The target is a bacterial protein of the SMI1/KNR4 family (SUKH-1), possibly a single domain of it. Its site is formed largely by strands and loops, where aromatic and acidic side chains mingle.

Target sequence: MFNKCAIKLTIEDIQEVENLIHLNFPKDFIDHYLKYNGGVPPRTYFYMEEYETFVEISSFKSIKYKSDSEDPRIEDTYQNLSIEKNIIPKNMLPFAMDWGGNLFCMNVETEDIYIIYLDLGEVNESNGSIRFLINGFSNFLDNLEENGDE

The starting design is a 92-residue helical minibinder: SNVYEGLEPDEARVARLFLRYIRARRGFLVFLERVIRSLRRAGLPKEEAKKVAKRLLRLHRKYRRGEFDDRSIRSLKRLARLYVRVIRRANQ

A model of the two together, with the target as the first chain:
């Protein structure tokens, strides 16, 4: 279903990364990554009802193994943007990006899915840079749409 | 040939603005929200606004992938004409 995935993960691989970044991933996220490590979904558009427009996924980030696309892995992105630069909140797992480098993130505690805009200045809830999409990783995937217009 | 060939002045101005943000590394999503909000406030139906959003997103993707071509330019022109037409109608 997903194309251009990196090398398939074991449960031990996922546990290793959880330990590395000190986060516990939800079961549905783990179940998905055991099947598809990163890659490009068959449907890439998510409709934001509040803003009456779409965001588009360019790719999902891989764990442990890099894809040929040269995109940073989830742990690389988390260490750079959360730990080193303190740009994204510590409870936000950056698992995908759009064509402009904005981040799809999951709050690992609530399982809420967001897009974080990196071009609105400081990332915080009060300036609109953290925009709620849906609760649940599987629900996020189920609500992706195709581009049917051409 | 000239990207803006065949456009009226207002249409060319809109096409230049759209192209600027389609090509930008930053600011595309905020631009897209602003464009769609403007069209919706001007009375464009929700389903038509969704189509416009997807078309602008596709042009941005094509640019980021190095696939922006003459068909992309024609699509850009059609979107600029549409935008101007919708805004003009709302201002009458």
């Amino acid at each position: 279903m997903f194309n251009k995935c990196a090398i398939k993960l074991t449960i031990e691989d996922i546990q290793e990364v959880e330990n590395l970044i000190h986060l516990n991933f939800p079961k549905d996220f783990i179940d998905h990554y055991l099947k598809y490590n990163g890659g490009v979904p068959p449907r890439t558009y998510f409709y934001m009802e509040e803003y009456e427009t779409f965001v588009e996924i360019s790719s999902f980030k891989s764990i442990k193994y890099k894809s040929d696309s040269e995109d940073p892995r989830i742990e690389d992105t988390y260490q750079n943007l959360s730990i080193e630069k303190n740009i994204i909140p510590k409870n936000m797992l950056p698992f995908a990006m759009d064509w402009g480098g904005n981040l799809f993130c999951m709050n690992v505690e609530t399982e809420d899915i967001y897009i974080i805009y990196l071009d609105l200045g400081e990332v915080n809830e009060s300036n609109g840079s953290i925009r709620f999409l849906i609760n649940g990783f599987s629900n996020f995937l189920d609500n992706l749409e195709e581009n049917g217009d051409e | 040939s000239n990207v803006y060939e065949g456009l009226e002045p207002d249409e060319a101005r809109v096409a230049r603005l759209f192209l600027r943000y389609i090509r930008a590394r930053r600011g595309f999503l905020v631009f897209l929200e602003r464009v769609i909000r403007s069209l919706r406030r001007a009375g464009l139906p929700k389903e038509e606004a969704k189509k416009v959003a997807k078309r602008l997103l596709r042009l941005h993707r094509k640019y980021r992938r190095g696939e922006f071509d003459d068909r992309s330019i024609r699509s850009l022109k059609r979107l600029a004409r549409l935008y101007v037409r919708v805004i003009r109608r709302a201002n009458q």

All structures and outcomes here are computed, and none has been checked by experiment. Each variant makes one replacement in the template, the best binder design up to that point.

## Variant 1: position 61

Binder Arg61, in helix 3, hydrogen-bonds to target Tyr45, forms a salt bridge with Glu56 and lies against Trp99. Would methionine in place of Arg61 improve on the template?

Prediction: No, a large setback. The model cannot place this variant confidently on the target. Methionine is long but lacks arginine's charge and hydrogen-bond donors, which probably explains the loss.

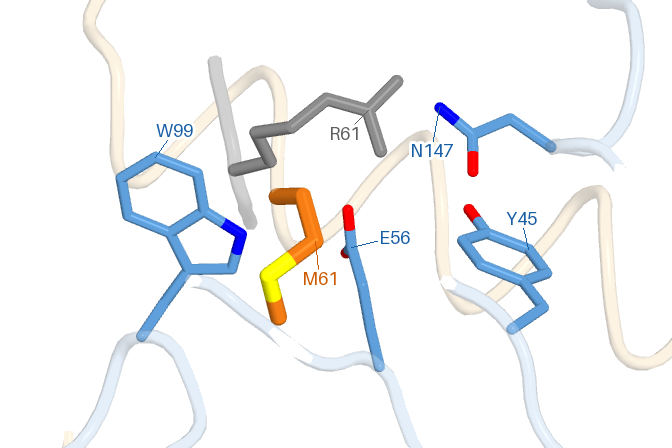
Methionine in place of Arg61 near target Tyr45, Glu56 and Trp99, with the old side chain gray, the new one orange and target residues blue. These views use one predicted model apiece and draw its polar contacts as dashes; the text follows the consensus of the predictions, so the two can differ.

## Variant 2: position 60

Binder His60, in helix 3, only grazes target Trp99 and Gly100. True or false: with phenylalanine in place of His60, the design binds less tightly than the template.

Prediction: False; it binds more tightly. Phe60 rests against both residues, and its larger, nonpolar ring probably suits the tryptophan and exposed glycine better. This variant becomes the template.

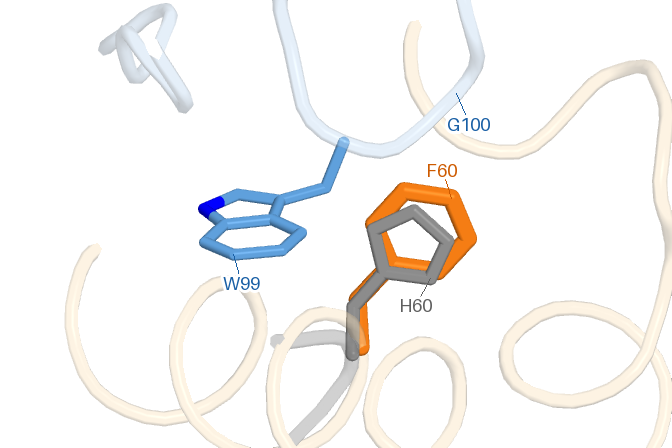
Phenylalanine in place of His60, beside target Trp99 and Gly100.

## Variant 3: position 61

Is threonine in place of Arg61, which touches target Tyr45, Glu56 and Trp99, likely to strengthen binding?

Prediction: No, it probably weakens it greatly. Thr61 makes no lasting contact, and binder Phe60 loses its hold on target Trp99. Threonine seems too short to reach arginine's partners, and the damage extends next door.

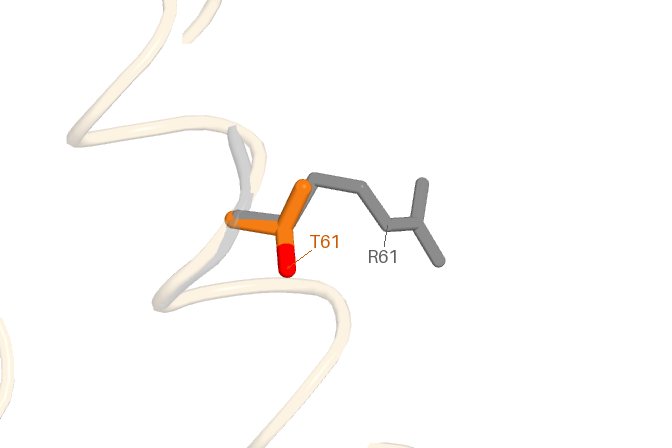
Threonine in place of Arg61, with the old binder overlaid on the new pose and no target residue near enough to draw.

## Variant 4: position 33

Binder Glu33, in helix 2, lies against target Tyr51, hydrogen-bonds to Tyr117 and forms a salt bridge with Arg131. Should we expect methionine in place of Glu33 to leave binding intact, or change it?

Prediction: Change it, much for the worse. No reliable complex emerges. Methionine has a similar reach, so the missing carboxylate is the likely cause.

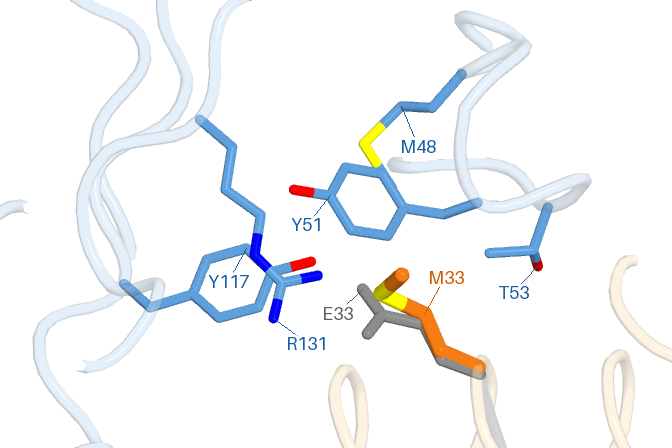
Methionine in place of Glu33, overlaid on the template's pose near target Tyr51, Tyr117 and Arg131.

## Variant 5: position 51

Binder Lys51, in helix 3, has no persistent contact with the target. Is phenylalanine in place of Lys51 predicted to be an improvement?

Prediction: No, a long step backward. The binder's placement becomes uncertain, which the contacts do not explain. Perhaps lysine's charge complements the acidic target from a distance.

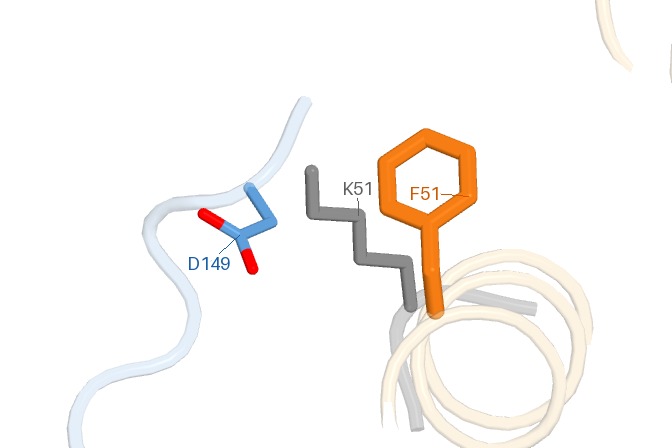
Phenylalanine in place of Lys51, overlaid on the template's pose near target Asp149.

## Variant 6: position 51

Give a verdict on histidine in place of Lys51, a residue with no regular target partner: tighter, looser or the same binding?

Prediction: Much looser. Again the model finds no convincing arrangement. Both replacements exchange a flexible, positive side chain for a largely uncharged ring, so either charge or shape could be responsible.

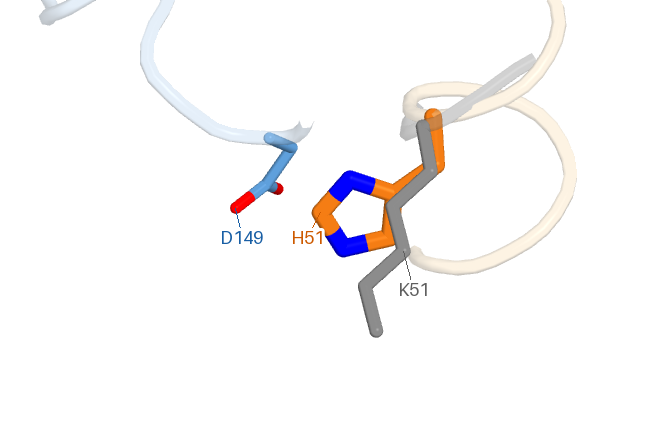
Histidine in place of Lys51, overlaid on the template's pose near target Asp149.

## Variant 7: position 61

Arg61 pairs with target Glu56 while also touching Tyr45 and Trp99. Would lysine in place of Arg61 improve on the template?

Prediction: No, a severe setback. The complex is no longer modelled with confidence, although the positive charge remains. Arginine's flat guanidinium group can donate hydrogen bonds in several directions and lie against a ring, a combination lysine probably cannot reproduce.

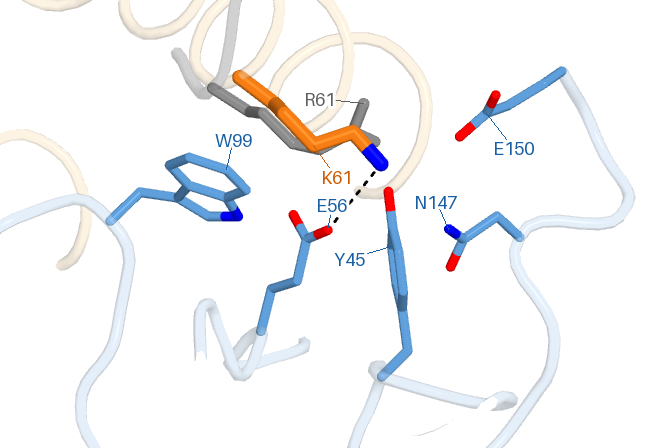
Lysine in place of Arg61, near target Tyr45, Glu56 and Trp99.

## Variant 8: position 18

Binder Phe18, in helix 1, makes no sustained target contact. True or false: with methionine in place of Phe18, the design binds less tightly than the template.

Prediction: False; binding tightens. Met18 also stays clear of the target, but binder Arg25 gains a hydrogen bond to the backbone of target Gly100. The benefit may be indirect, with flexible methionine letting the binder settle differently. This variant becomes the template.

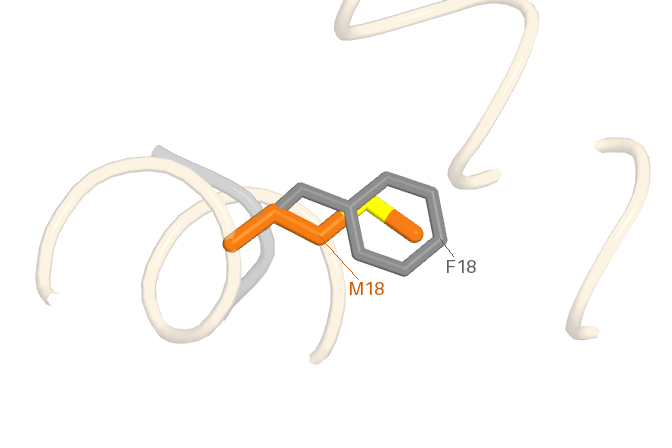
Methionine in place of Phe18, with no target residue near enough to draw.

## Variant 9: position 27

Binder Gly27, in the loop before helix 2, hydrogen-bonds through its backbone to target Asp119. Is valine in place of Gly27 likely to strengthen binding?

Prediction: No, it probably weakens it. Val27 loses that bond and gains no stable contact. Its branched side chain may crowd the approach or disfavor a loop shape that glycine allows.

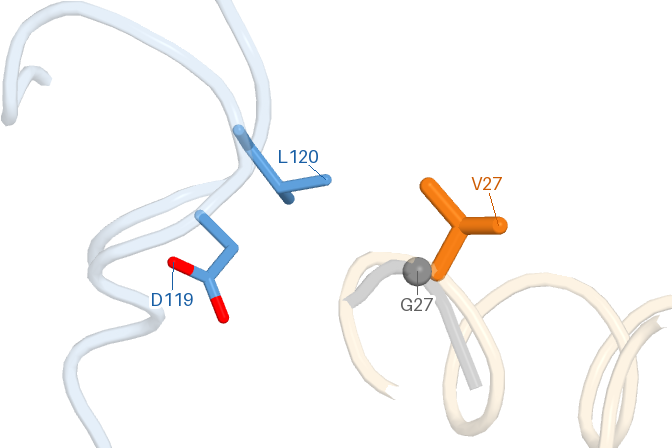
Valine in place of Gly27, near target Asp119 and Leu120.

## Variant 10: position 33

In the current template, Glu33 lies against and hydrogen-bonds to target Tyr117, and pairs with Arg131. Should we expect leucine in place of Glu33 to preserve binding, or change it?

Prediction: Change it, sharply for the worse. The model settles on no trustworthy binding position. Like methionine, leucine offers nothing polar to the tyrosine hydroxyl or the arginine, the likely source of the trouble.

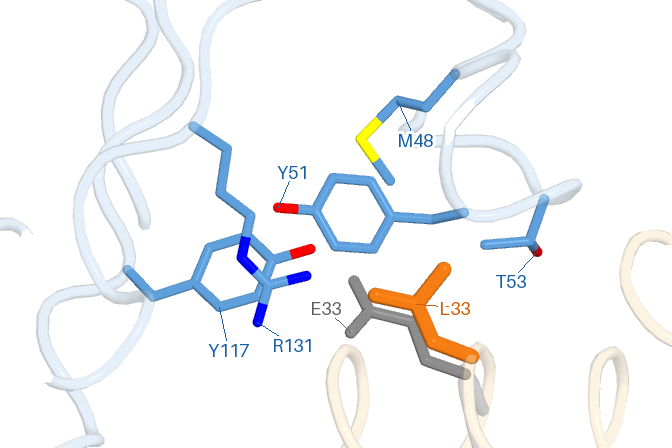
Leucine in place of Glu33, overlaid on the template's pose near target Tyr51, Tyr117 and Arg131.

## Variant 11: position 33

Is phenylalanine in place of Glu33, the partner of target Tyr117 and Arg131, predicted to improve on the template?

Prediction: No, a major step backward. This complex, too, is uncertain. A ring could in principle stack with tyrosine or arginine, but the three nonpolar replacements together suggest that this spot needs glutamate's polar interactions.

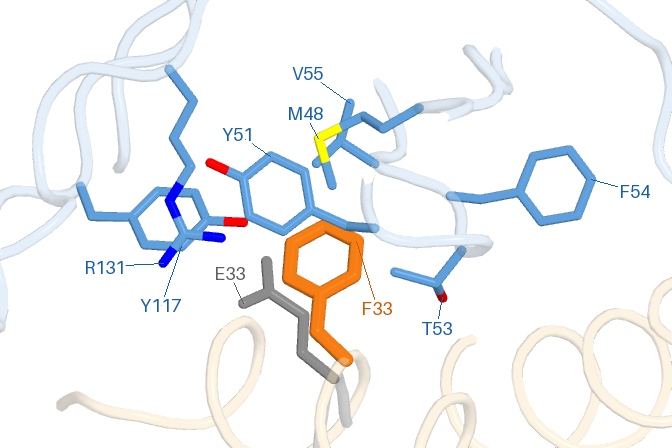
Phenylalanine in place of Glu33, overlaid on the template's pose near target Tyr51, Tyr117 and Arg131.

## Variant 12: position 61

Arg61 bridges target Tyr45, Glu56 and Trp99. What is the verdict on glutamate in place of Arg61: tighter, looser or the same binding?

Prediction: Far looser. No dependable complex forms in the model. Repulsion from target Glu56 may contribute, but neutral and positive replacements also fare badly, so the shared cause is probably loss of the guanidinium group.

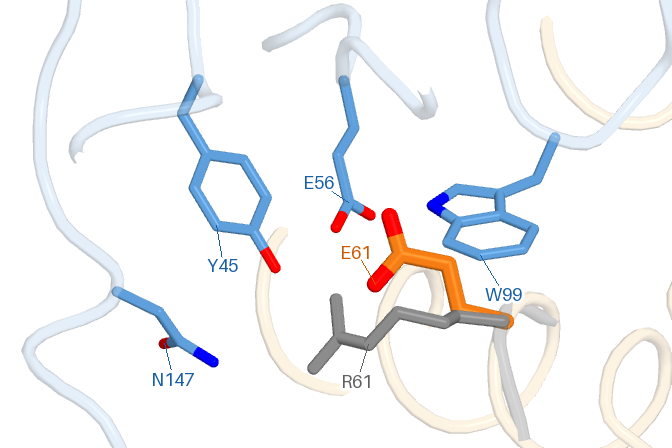
Glutamate in place of Arg61, overlaid on the template's pose near target Tyr45, Glu56 and Trp99.

## Variant 13: position 55

Binder Arg55, in helix 3, forms a salt bridge with Asp149 at the target's C-terminal end. Would alanine in place of Arg55 improve on the template?

Prediction: No, it is a lateral change. Ala55 keeps no contact with the target, yet little is lost. A salt bridge to a chain end, probably mobile and exposed to water, may be worth little. The template keeps Arg55.

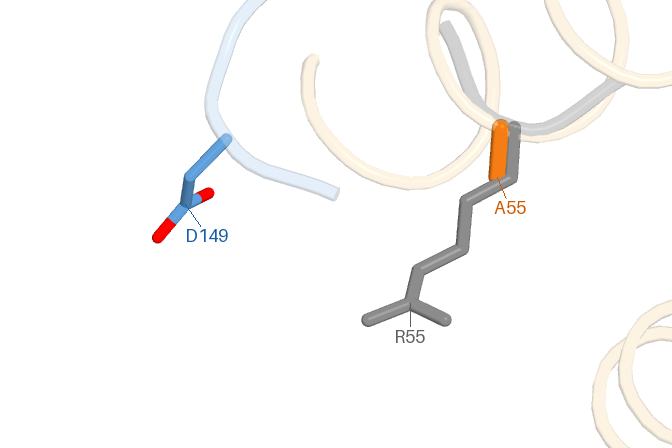
Alanine in place of Arg55, near target Asp149.

## Variant 14: position 53

Binder Ala53, in helix 3, just brushes target Thr53 and Phe54. True or false: with serine in place of Ala53, the design binds less tightly than the template.

Prediction: False; it binds more tightly. Ser53 hydrogen-bonds to the backbone of target Phe54, and binder Glu33 now rests against target Thr53. The hydroxyl probably satisfies an exposed backbone group on the strand while adding little bulk. This variant becomes the template.

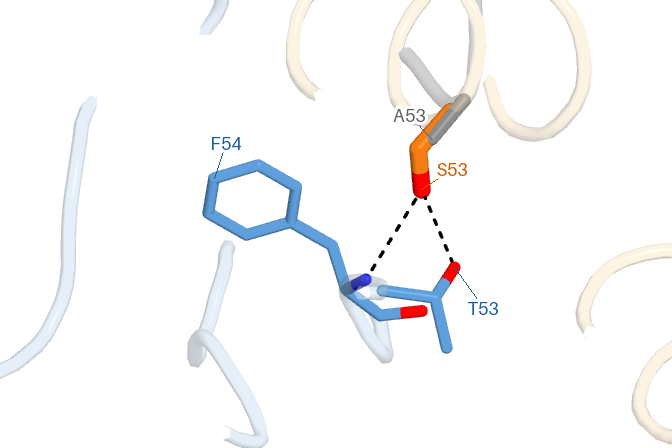
Serine in place of binder Ala53, beside target Thr53 and Phe54.

## Variant 15: position 78

Binder Arg78, in helix 4, has no consistent target partner. Is tyrosine in place of Arg78 likely to strengthen binding?

Prediction: No, it is probably neutral. Tyr78 finds no partner either, and a contact gained between binder Arg58 and target Glu150 brings no clear benefit. The position seems to lie outside the working interface, and Arg78 stays.

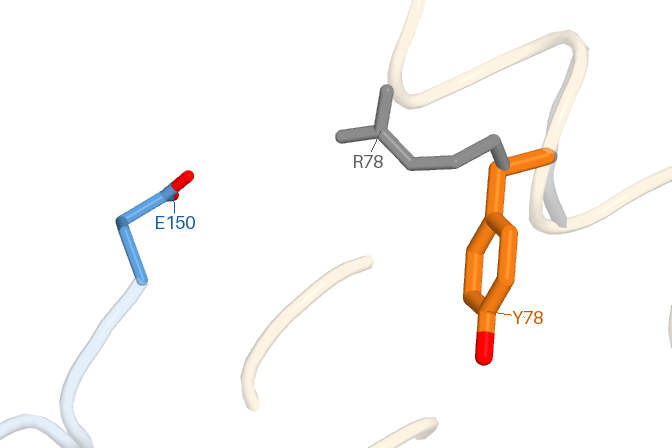
Tyrosine in place of Arg78, with target Glu150.

## Variant 16: position 25

Binder Arg25, in the loop before helix 2, now only skims target Gly100 and Asp119. Should we expect glycine in place of Arg25 to leave binding intact, or change it?

Prediction: Leave it intact. Gly25 still grazes target Asp119, and binder Arg64 gains a hydrogen bond to the backbone of target Trp99. Arg25 apparently contributes little here, which cautions against crediting its earlier hydrogen bond for the gain with Met18. The template is unchanged.

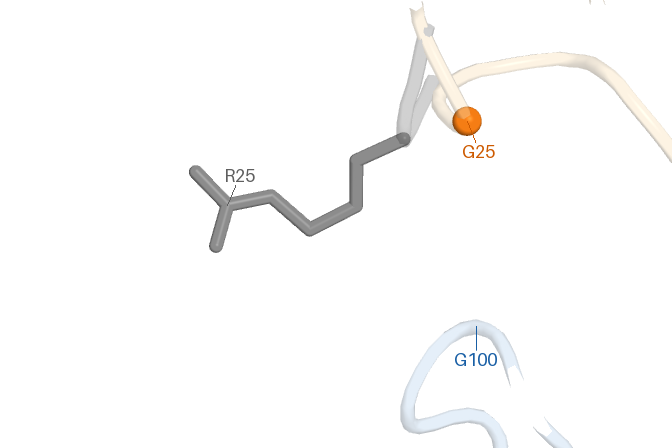
Glycine in place of Arg25, near target Gly100.

## Variant 17: position 54

Binder Lys54, in helix 3, lies against target Tyr45 and Phe54, forms a salt bridge with Glu145 and hydrogen-bonds to the backbone of Glu146. Is tryptophan in place of Lys54 predicted to be an improvement?

Prediction: No, roughly equal. Trp54 keeps both aromatic partners and spreads over target Asn147, Gly148 and Asp149, but gives up lysine's polar bonds. Binder Arg55 gains a salt bridge to target Asp149, while binder Arg61 loses its packing against target Glu56. Gains and losses plausibly cancel, and Lys54 stays.

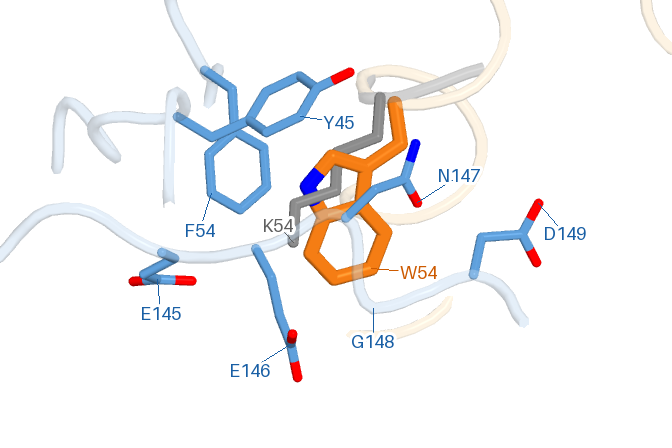
Tryptophan in place of Lys54, near target Tyr45, Phe54 and the stretch from Glu145 to Asp149.

## The resulting design

The best design is variant 14, which carries Met18, Ser53 and Phe60. It is predicted to bind far better than the starting design, with a confidently modelled interface.

Final sequence: SNVYEGLEPDEARVARLMLRYIRARRGFLVFLERVIRSLRRAGLPKEEAKKVSKRLLRLFRKYRRGEFDDRSIRSLKRLARLYVRVIRRANQ

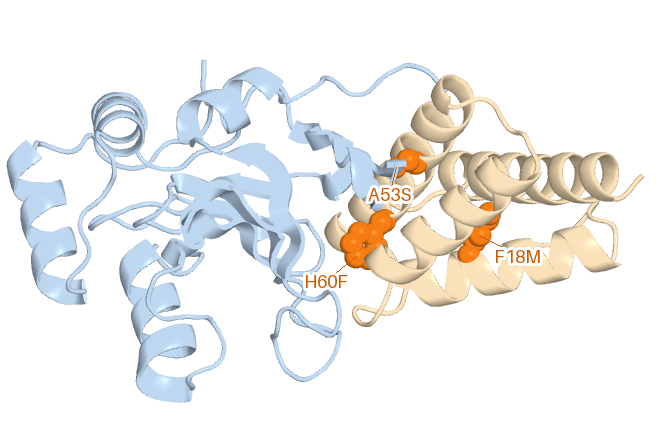
The final complex, with the target pale blue, the binder pale orange and the side chains that differ from the start as orange spheres.

## What the target wants

The predictions favor two charged anchors on the binder: glutamate at 33, facing target Tyr117 and Arg131, and arginine at 61, facing target Tyr45, Glu56 and Trp99. They also favor phenylalanine at 60 against target Trp99 and Gly100, serine at 53 for the backbone of target Phe54, and glycine at 27 beside target Asp119. Away from direct contact, methionine is preferred to phenylalanine at 18.

Binder Leu29, Val30 and Leu57 supply nonpolar packing against the target's aromatic residues, though none is varied here. Position 54 accepts lysine or tryptophan, and positions 25, 55 and 78 each tolerate the replacement tried.

The predictions argue against nonpolar side chains at 33, valine at 27, rings in place of Lys51, and giving up Arg61, even for lysine.